The nanobody covered a patch of a RidA family protein from Sphingomonadaceae, made up of the end of a helix, the edge of a strand and several loops, including the proline-rich stretch near the N-terminus.

Target sequence: MASKPPLSPVRFAGSTAYISGQLPRGGDGKIITGDMRDQTRQALANLEAILKSEGLELADVVKVTAWITDADAMAEFNSVYREYFAEPYPTRSTIVSALVVPDALVEVEAVAYRNSK

Starting nanobody sequence: QVQLVESGGGLVQAGGSLRLSCAASGFDYDHISNHWYRQAPGKEREWVAAIGLVSNYKHYADSVKGRFTISRDNAKNTVYLQMNSLKPEDTAVYYCNVLHFNVFLTVQEYWGQGTQVTVSA

Structure prediction before any mutation:
Amino acid sequence: MASKPPLSPVRFAGSTAYISGQLPRGGDGKIITGDMRDQTRQALANLEAILKSEGLELADVVKVTAWITDADAMAEFNSVYREYFAEPYPTRSTIVSALVVPDALVEVEAVAYRNSK
Amino acid sequence: QVQLVESGGGLVQAGGSLRLSCAASGFDYDHISNHWYRQAPGKEREWVAAIGLVSNYKHYADSVKGRFTISRDNAKNTVYLQMNSLKPEDTAVYYCNVLHFNVFLTVQEYWGQGTQVTVSA
């Protein structure tokens, strides 16, 4: 259980950052209790923290892939998503699927681009 | 227990230089990202510089580009901010900020207590 999973939180190919799928894990590493809105907020906060760790921000995200476990929760997902992203929005795929980690309702993966200035 | 200790602040005349240090201890992993922020009296805390966890990319606020340099000594778990050509508007408390990835790949954020930099005209 304590072993590090075989993945990187973020990896660069040139100026492009590939960010691992973010689950709605709280500070203790467990999936938080709550509905789609609560979990989406946590997953996007985790995504934002990884971006910040590389000097990037949500506006640098160009592609999002989201997995949600219940199509009926799409409106809830979008309502929180709009709090985090703004125009111009990243491109996005949203897919209904079971997730590997129990109790997770949402997982969010991002690709970001660093503008060299 | 995680600790961040900033040092190297002080009083300097405009055009002078200072080097700030931020020593980090108590982390279980070497995966940290370092940022410097500053806050002048009565103003909001503003971001100054960052060095990326993975990329080692150095990024600066426009107001300090060309004058400030961030660097990291991983052997000492210490981040530096070399501040050259200092201006009175650089006067502020400077804070070290660390983002640390734990074993669950969640991010924890830590702040130092700050170090005062005063630039006289």
């Amino acid at each position: 259980m304590a072993s590090k999973p075989p993945l990187s939180p973020v990896r660069f190919a040139g100026s492009t950052a590939y960010i691992s799928g973010q689950l709605p894990r709280g500070g203790d590493g467990k999936i938080i209790t709550g509905d789609m809105r609560d979990q989406t907020r946590q997953a996007l906060a985790n995504l934002e923290a990884i971006l910040k760790s590389e000097g990037l921000e949500l506006a640098d995200v160009v592609k999002v892939t989201a997995w949600i476990t219940d199509a009926d929760a799409m409106a809830e997902f979008n309502s929180v998503y709009r709090e985090y992203f703004a125009e111009p929005y990243p491109t996005r795929s949203t897919i209904v699927s079971a997730l590997v980690v129990p109790d997770a309702l949402v997982e969010v993966e991002a690709v970001a681009y660093r503008n060299s200035k | 227990q995680v600790q961040l200790v900033e040092s190297g602040g002080g009083l300097v005349q405009a055009g002078g230089s200072l080097r700030l240090s931020c020593a980090a201890s108590g982390f279980d992993y070497d995966h940290i990202s370092n940022h410097w922020y500053r806050q002048a009296p009565g103003k909001e805390r503003e971001w100054v510089a960052a060095i990326g966890l993975v990329s080692n990319y150095k990024h600066y606020a426009d107001s300090v580009k060309g004058r400030f340099t961030i660097s990291r000594d991983n052997a000492k778990n210490t981040v530096y901010l070399q501040m050259n050509s200092l201006k009175p508007e650089d006067t502020a408390v400077y804070y070290c900020n660390v983002l640390h990835f734990n074993v669950f790949l969640t991010v924890q954020e830590y702040w130092g207590q700050g170090t005062q930099v005063t630039v006289s005209a």

Residues are numbered sequentially along each chain, not by an antibody scheme. At the start, CDR1 reached target K4 and S53, CDR2 lay against target E54, F12 and R114, and CDR3 spread from target P5 and P9 to R25, G29 and K52. All structures and binding effects here came from computation, not measurement. Each step changed the parent, meaning the best design so far, and changed positions always belong to the binder.

## Step 1: position 57

The variant with Y to I at position 57, in CDR2, was predicted to bind about as strongly as the parent. Both side chains rested against target R114, and binder H59 gained a hydrogen bond to that arginine. The aromatic ring appeared dispensable, but the parent stayed.

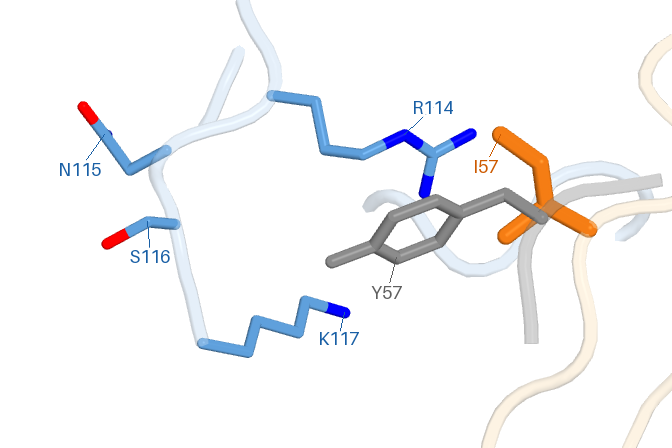
Y to I at position 57 near target R114, with the old side chain gray, the new one orange and target residues blue. Dashes in these pictures mark polar contacts in a single prediction; the discussion ignores those that don't recur across predictions.

## Step 2: position 101

It seemed that F to T at position 101, in CDR3, was inconsequential for predicted binding. The phenylalanine had touched target P9, I50 and S53, while threonine reached only P9. Binder V54 also left target V10, though binder F104 picked up target R25, perhaps in compensation. F101 was retained.

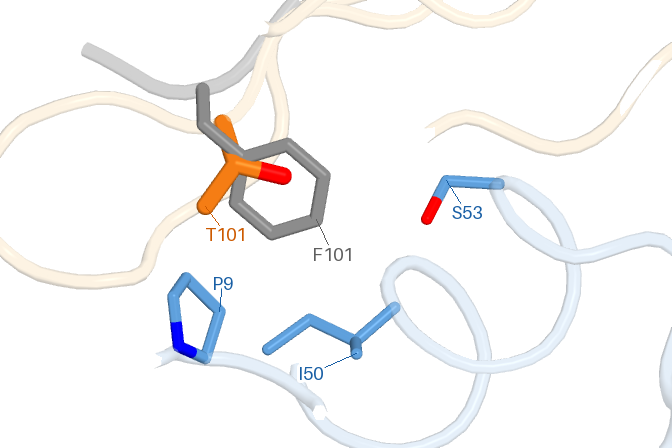
F to T at position 101, with target P9, I50 and S53.

## Step 3: positions 31 and 103

Benchmarked against the parent, the variant with H to D at position 31 and V to S at position 103 ranked about equally for predicted binding. Aspartate turned a hydrogen bond with target K4 into a salt bridge, and serine gave up valine's faint contact with target A2 and P5. The pose shifted, with CDR2 losing hydrogen bonds to target S53 and E54 and gaining one to the F12 backbone. Neither change was kept.

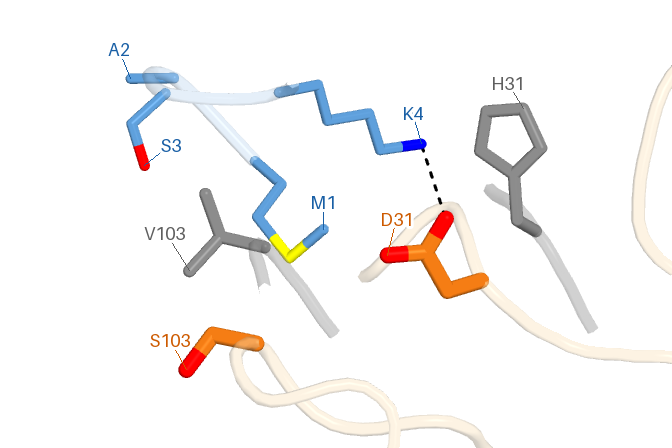
H to D at position 31 and V to S at position 103, with target residues M1 to K4.

## Step 4: positions 100 and 105

The variant with H to V at position 100 and L to Y at position 105 was predicted to bind more strongly, and it became the parent. Neither residue at 100 made steady contact with the target. Leucine at 105 had lain along target P5, L7 and P9, while tyrosine here met only P9. The contacts did not explain the gain, and neither change could be credited alone.

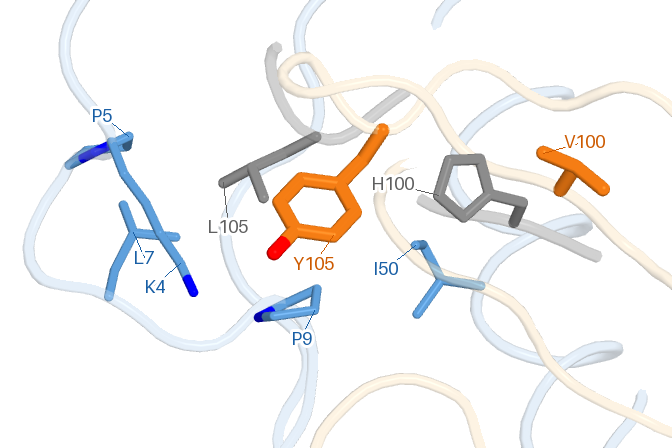
H to V at position 100 and L to Y at position 105, with target P5, L7, P9 and I50.

## Step 5: position 33

S to G at position 33, in CDR1, seemed favorable to predicted binding and was carried forward. Serine had pressed against target S53, whereas glycine only grazed it, and binder N97 gained a hydrogen bond to target K52. Removing the side chain may have let the end of the target helix settle closer.

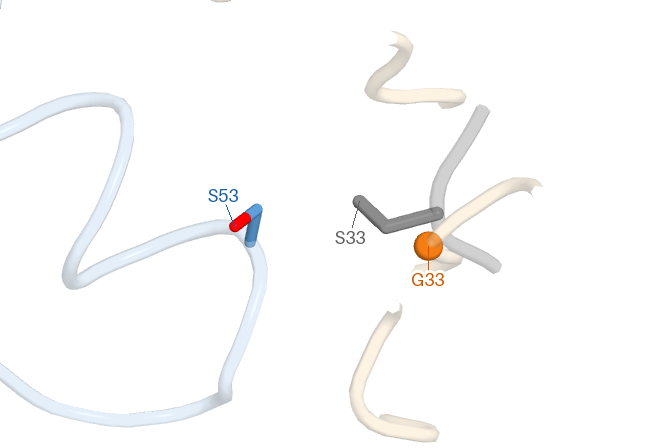
S to G at position 33, with target S53.

## Step 6: position 54

Against the parent, V to A at position 54 ranked lower for predicted binding and was dropped. Alanine kept the backbone hydrogen bond to target E54 but touched target F12 instead of V10. Despite new contacts elsewhere, binder L53 lost its hold on target S53, and binder N97 its bond to target K52. Valine's bulk may have helped seat CDR2.

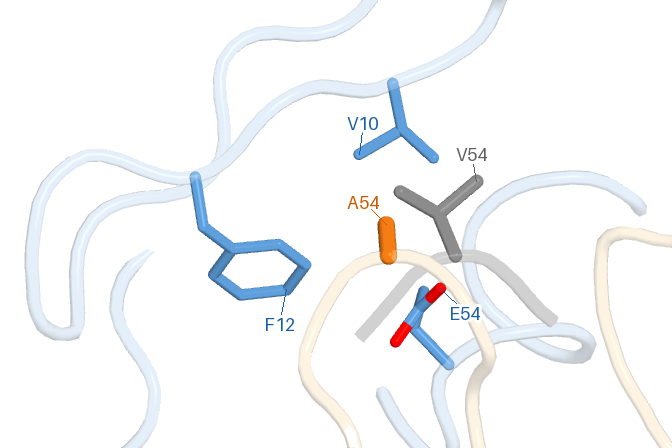
V to A at position 54, with target V10, F12 and E54.

## Step 7: position 53

The variant with L to A at position 53 was expected to bind more strongly, and it replaced the parent. Alanine did what leucine had done, lying against target S53 and using its backbone to hydrogen-bond to the S53 backbone and to target E54. The unchanged contacts offered no explanation, although a smaller side chain may have fitted this close approach with less strain.

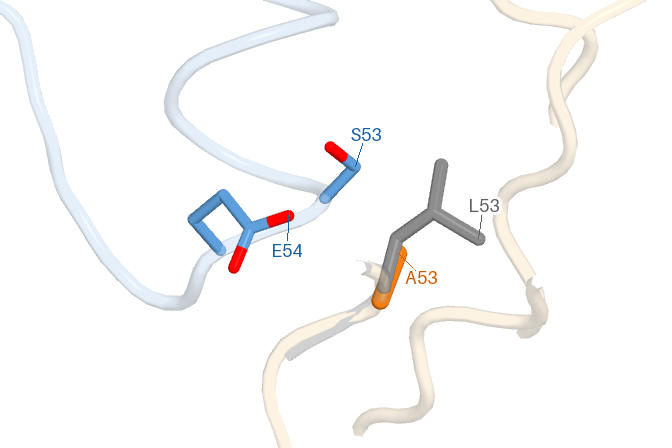
L to A at position 53, with target S53 and E54.

## Step 8: position 52

G to P at position 52 appeared highly unfavorable to predicted binding and was rejected. Glycine had only brushed target S53 and E54. Proline leaned on E54, but binder A53, N97 and Y105 lost contacts with target S53, K52 and K4, respectively. The rigid ring probably distorted or crowded the start of CDR2.

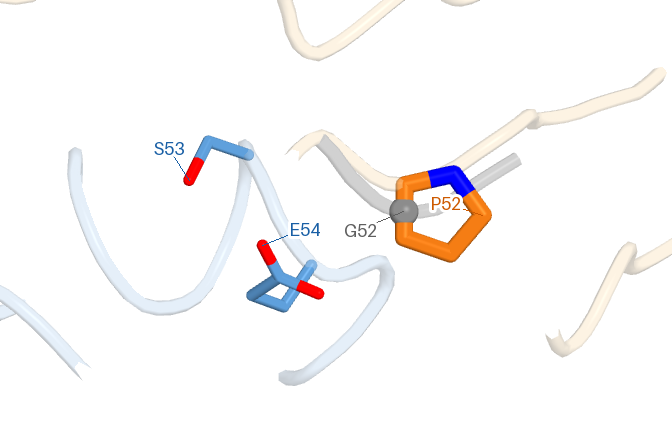
G to P at position 52, with target S53 and E54.

## Step 9: position 53

Compared with the parent, A to Y at position 53 ranked far lower for predicted binding. Tyrosine hardly reached target S53 and E54, and the backbone hydrogen bonds to both disappeared. Leucine had preserved those bonds, so the larger, stiffer ring probably exceeded the available room and held the chains apart. Alanine stayed.

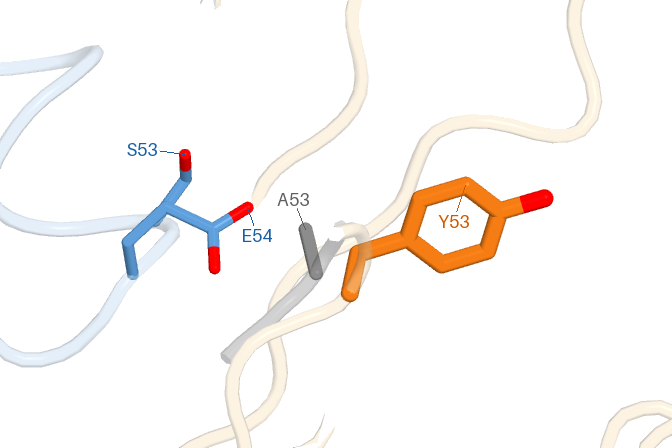
A to Y at position 53, with target S53 and E54.

## Step 10: position 33

The variant with G to K at position 33 was predicted to bind much less strongly. Lysine made fuller contact with target S53 than glycine had, but binder H35 and N97 lost contacts with target K52, and binder A53 with target S53. A long side chain likely acted as a wedge, and its positive charge may have been unwelcome near K52. Glycine was kept.

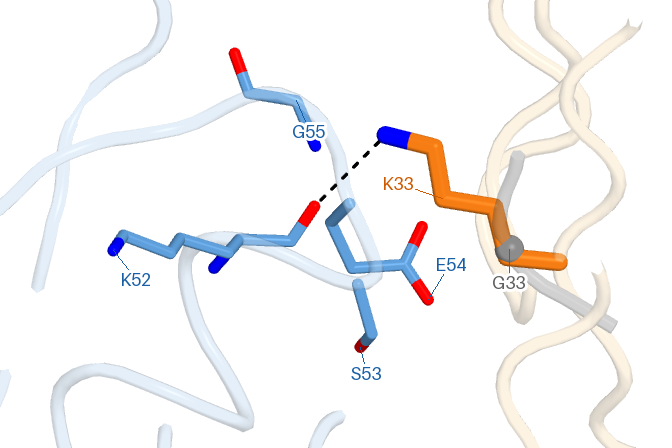
G to K at position 33, with target residues K52 to G55.

## Step 11: positions 54 and 104

Together, V to A at position 54 and F to Y at position 104 seemed very unfavorable to predicted binding, and both were discarded. Alanine again traded target V10 for F12, while tyrosine left phenylalanine's site on target D28 and G29 for target A2. The alanine alone had cost less in an earlier parent, so the tyrosine may have added to the loss.

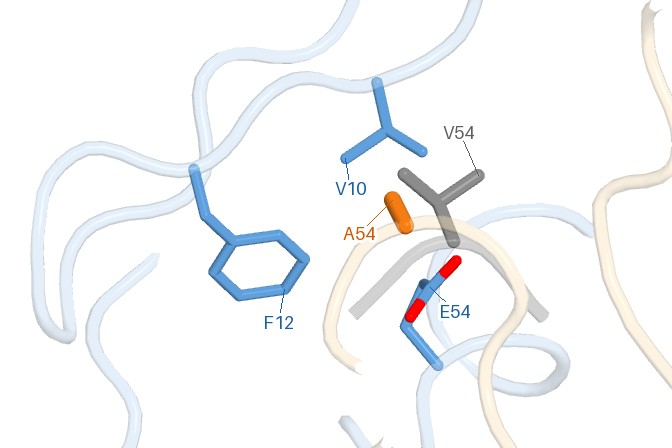
V to A at position 54, with target V10, F12 and E54.

## Step 12: positions 33 and 105

Benchmarked against the parent, the variant with G to P at position 33 and Y to H at position 105 ranked far lower for predicted binding. In the parent, G33 sat lightly by target S53, and Y105 covered target K4, P5, L7 and P9, with a hydrogen bond to the L7 backbone. The variant could not be placed reliably on the target, so neither change could be singled out. The parent stood.

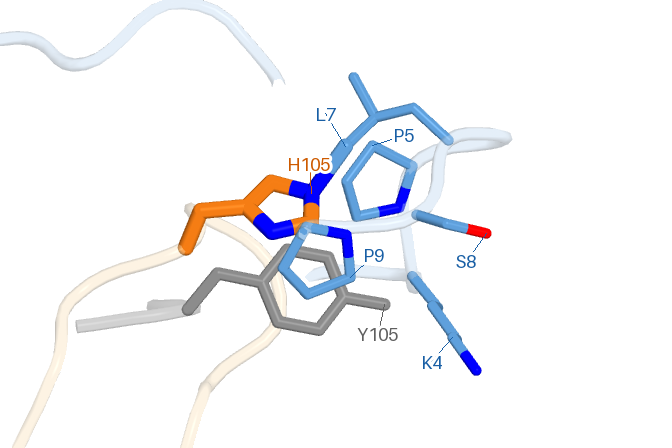
Y to H at position 105, with target K4, P5, L7 and P9.

## Step 13: position 54

The variant with V to L at position 54 was computed to bind less strongly and was set aside. Leucine kept both the side-chain contact and the backbone hydrogen bond with target E54 but, like alanine, missed target V10. Since a smaller and a larger residue both fell short, shape seemed to matter more than size.

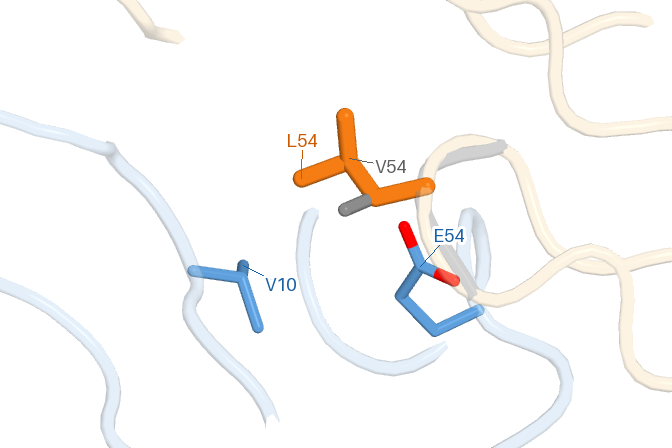
V to L at position 54, with target V10 and E54.

## Step 14: position 54

V to I at position 54 appeared to make little difference to predicted binding. Isoleucine preserved valine's contacts with target V10 and E54, and binder D30 gained a salt bridge to target K4. Valine and isoleucine both branch at the beta carbon, unlike alanine and leucine, which suggested that this shape suited the site. Valine remained.

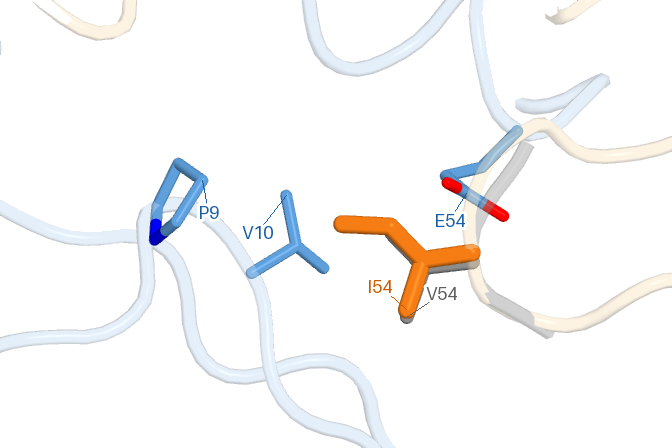
V to I at position 54, with target P9, V10 and E54.

## Step 15: position 106

Set against the parent, T to V at position 106 ranked higher for predicted binding and was adopted. Threonine had only skimmed target R25, G26 and N46. Valine settled against R25, and binder N102 gained a hydrogen bond to the target G27 backbone. A methyl in place of the hydroxyl probably better suited the nonpolar stem of the arginine.

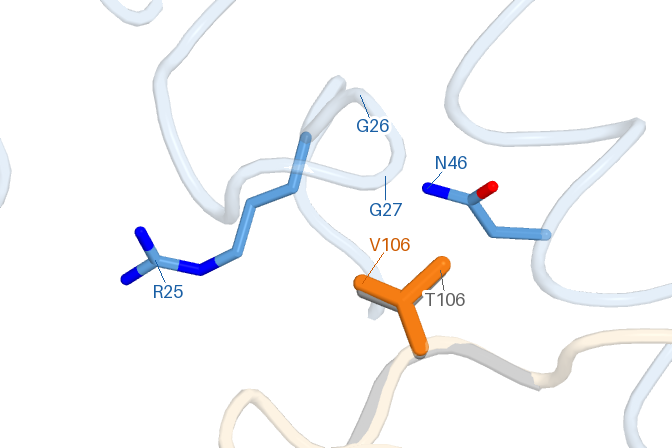
T to V at position 106, with target R25, G26, G27 and N46.

## Step 16: positions 52 and 104

The variant with G to Q at position 52 and F to R at position 104 was expected to bind far less strongly and was not kept. Glycine had sat just within reach of target S53 and E54, and phenylalanine had rested on target D28 and G29. No dependable binding position emerged for the variant. Crowding at 52, loss of the ring at 104, or both could have been responsible.

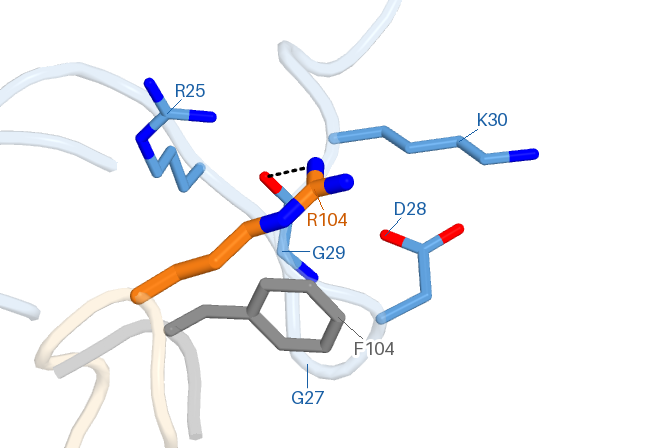
F to R at position 104, with target R25, G27, D28 and G29.

## Step 17: position 105

Y back to L at position 105 seemed neutral for predicted binding, so tyrosine stayed. Leucine held target P5 and P9 but gave up K4 and L7, suggesting that covering the prolines was enough. This hinted that V100 had contributed to the gain in step 4, although the parent had changed since then.

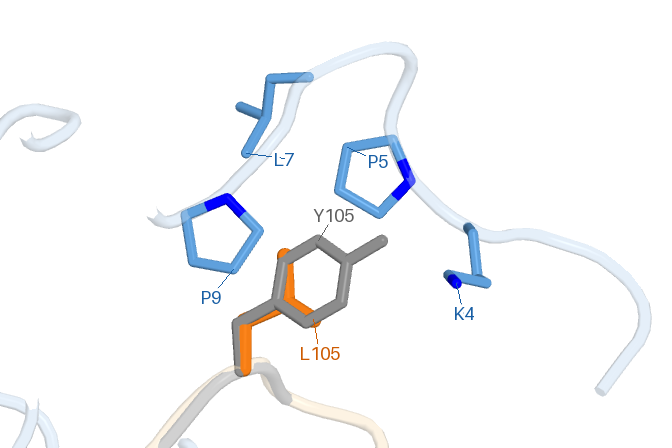
Y to L at position 105, with target K4, P5, L7 and P9.

## Step 18: position 109

Relative to the parent, E to V at position 109 ranked far lower for predicted binding. Glutamate had formed a salt bridge with target K52, whereas valine made no lasting contact, and binder H59 also lost its hydrogen bond to the target G55 backbone. The charge pair appeared to be a major anchor, and glutamate was retained.

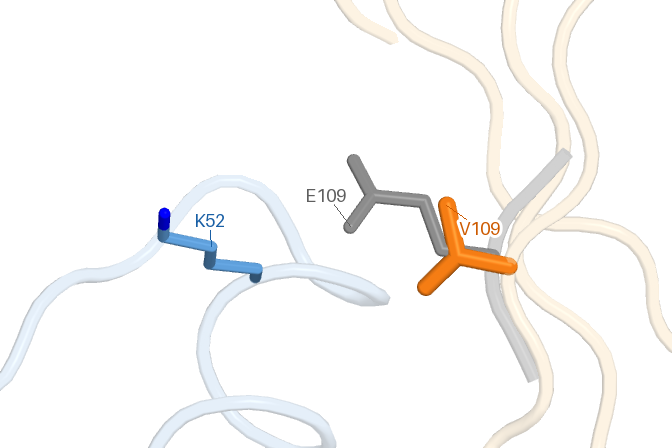
E to V at position 109, with target K52.

## Step 19: position 55

The variant with S to L at position 55 was predicted to bind less strongly and was rejected. Leucine still touched target F12 but lost serine's hydrogen bonds to target E54 and R114. Neighboring contacts rearranged, with binder Y57 gaining target F12 and binder V54 losing target V10. A small hydroxyl seemed better suited to these charged residues than a hydrocarbon.

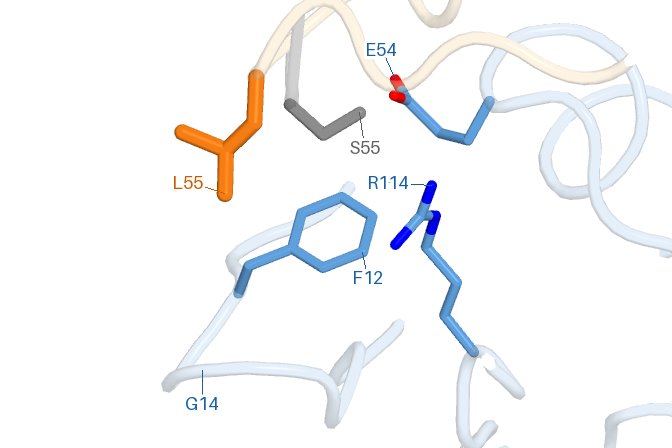
S to L at position 55, with target F12, G14, E54 and R114.

## The resulting design

The best design came from step 15 and carried G33, A53, V100, Y105 and V106. It was predicted to bind far better than the starting nanobody, with a confidently modelled interface.

Final nanobody sequence: QVQLVESGGGLVQAGGSLRLSCAASGFDYDHIGNHWYRQAPGKEREWVAAIGAVSNYKHYADSVKGRFTISRDNAKNTVYLQMNSLKPEDTAVYYCNVLVFNVFYVVQEYWGQGTQVTVSA

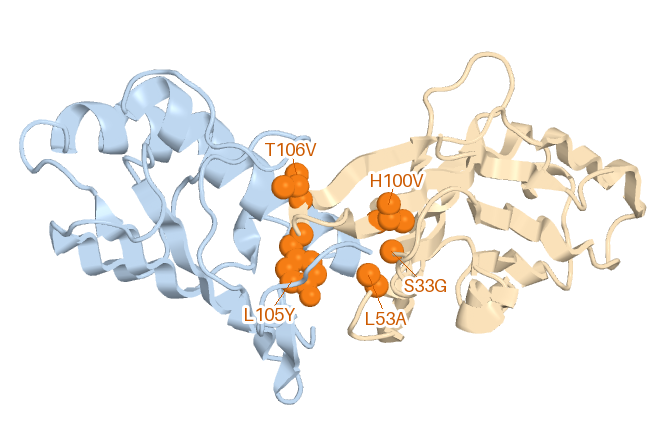
The whole final complex, with the target pale blue, the binder pale orange and side chains that differ from the start as orange spheres.

The predictions favored a close fit around target K52, S53 and E54. On the binder, that meant glycine at 33 and 52, alanine at 53 to allow backbone hydrogen bonding, and beta-branched valine or isoleucine at 54 beside target V10. They also favored serine at 55 for target E54 and R114, and glutamate at 109 for target K52, which binder H35 contacted too.

Along CDR3, the models favored nonpolar cover: tyrosine or leucine at 105 over the target prolines, and valine at 106 against target R25. Phenylalanine at 104 was the safest choice, though it was never changed alone, while positions 57 and 101 tolerated smaller residues. The changes to avoid, by these predictions, were bulky or rigid residues at 33, 52 and 53, alanine or leucine at 54, and hydrophobic replacements for the polar side chains at 55 and 109.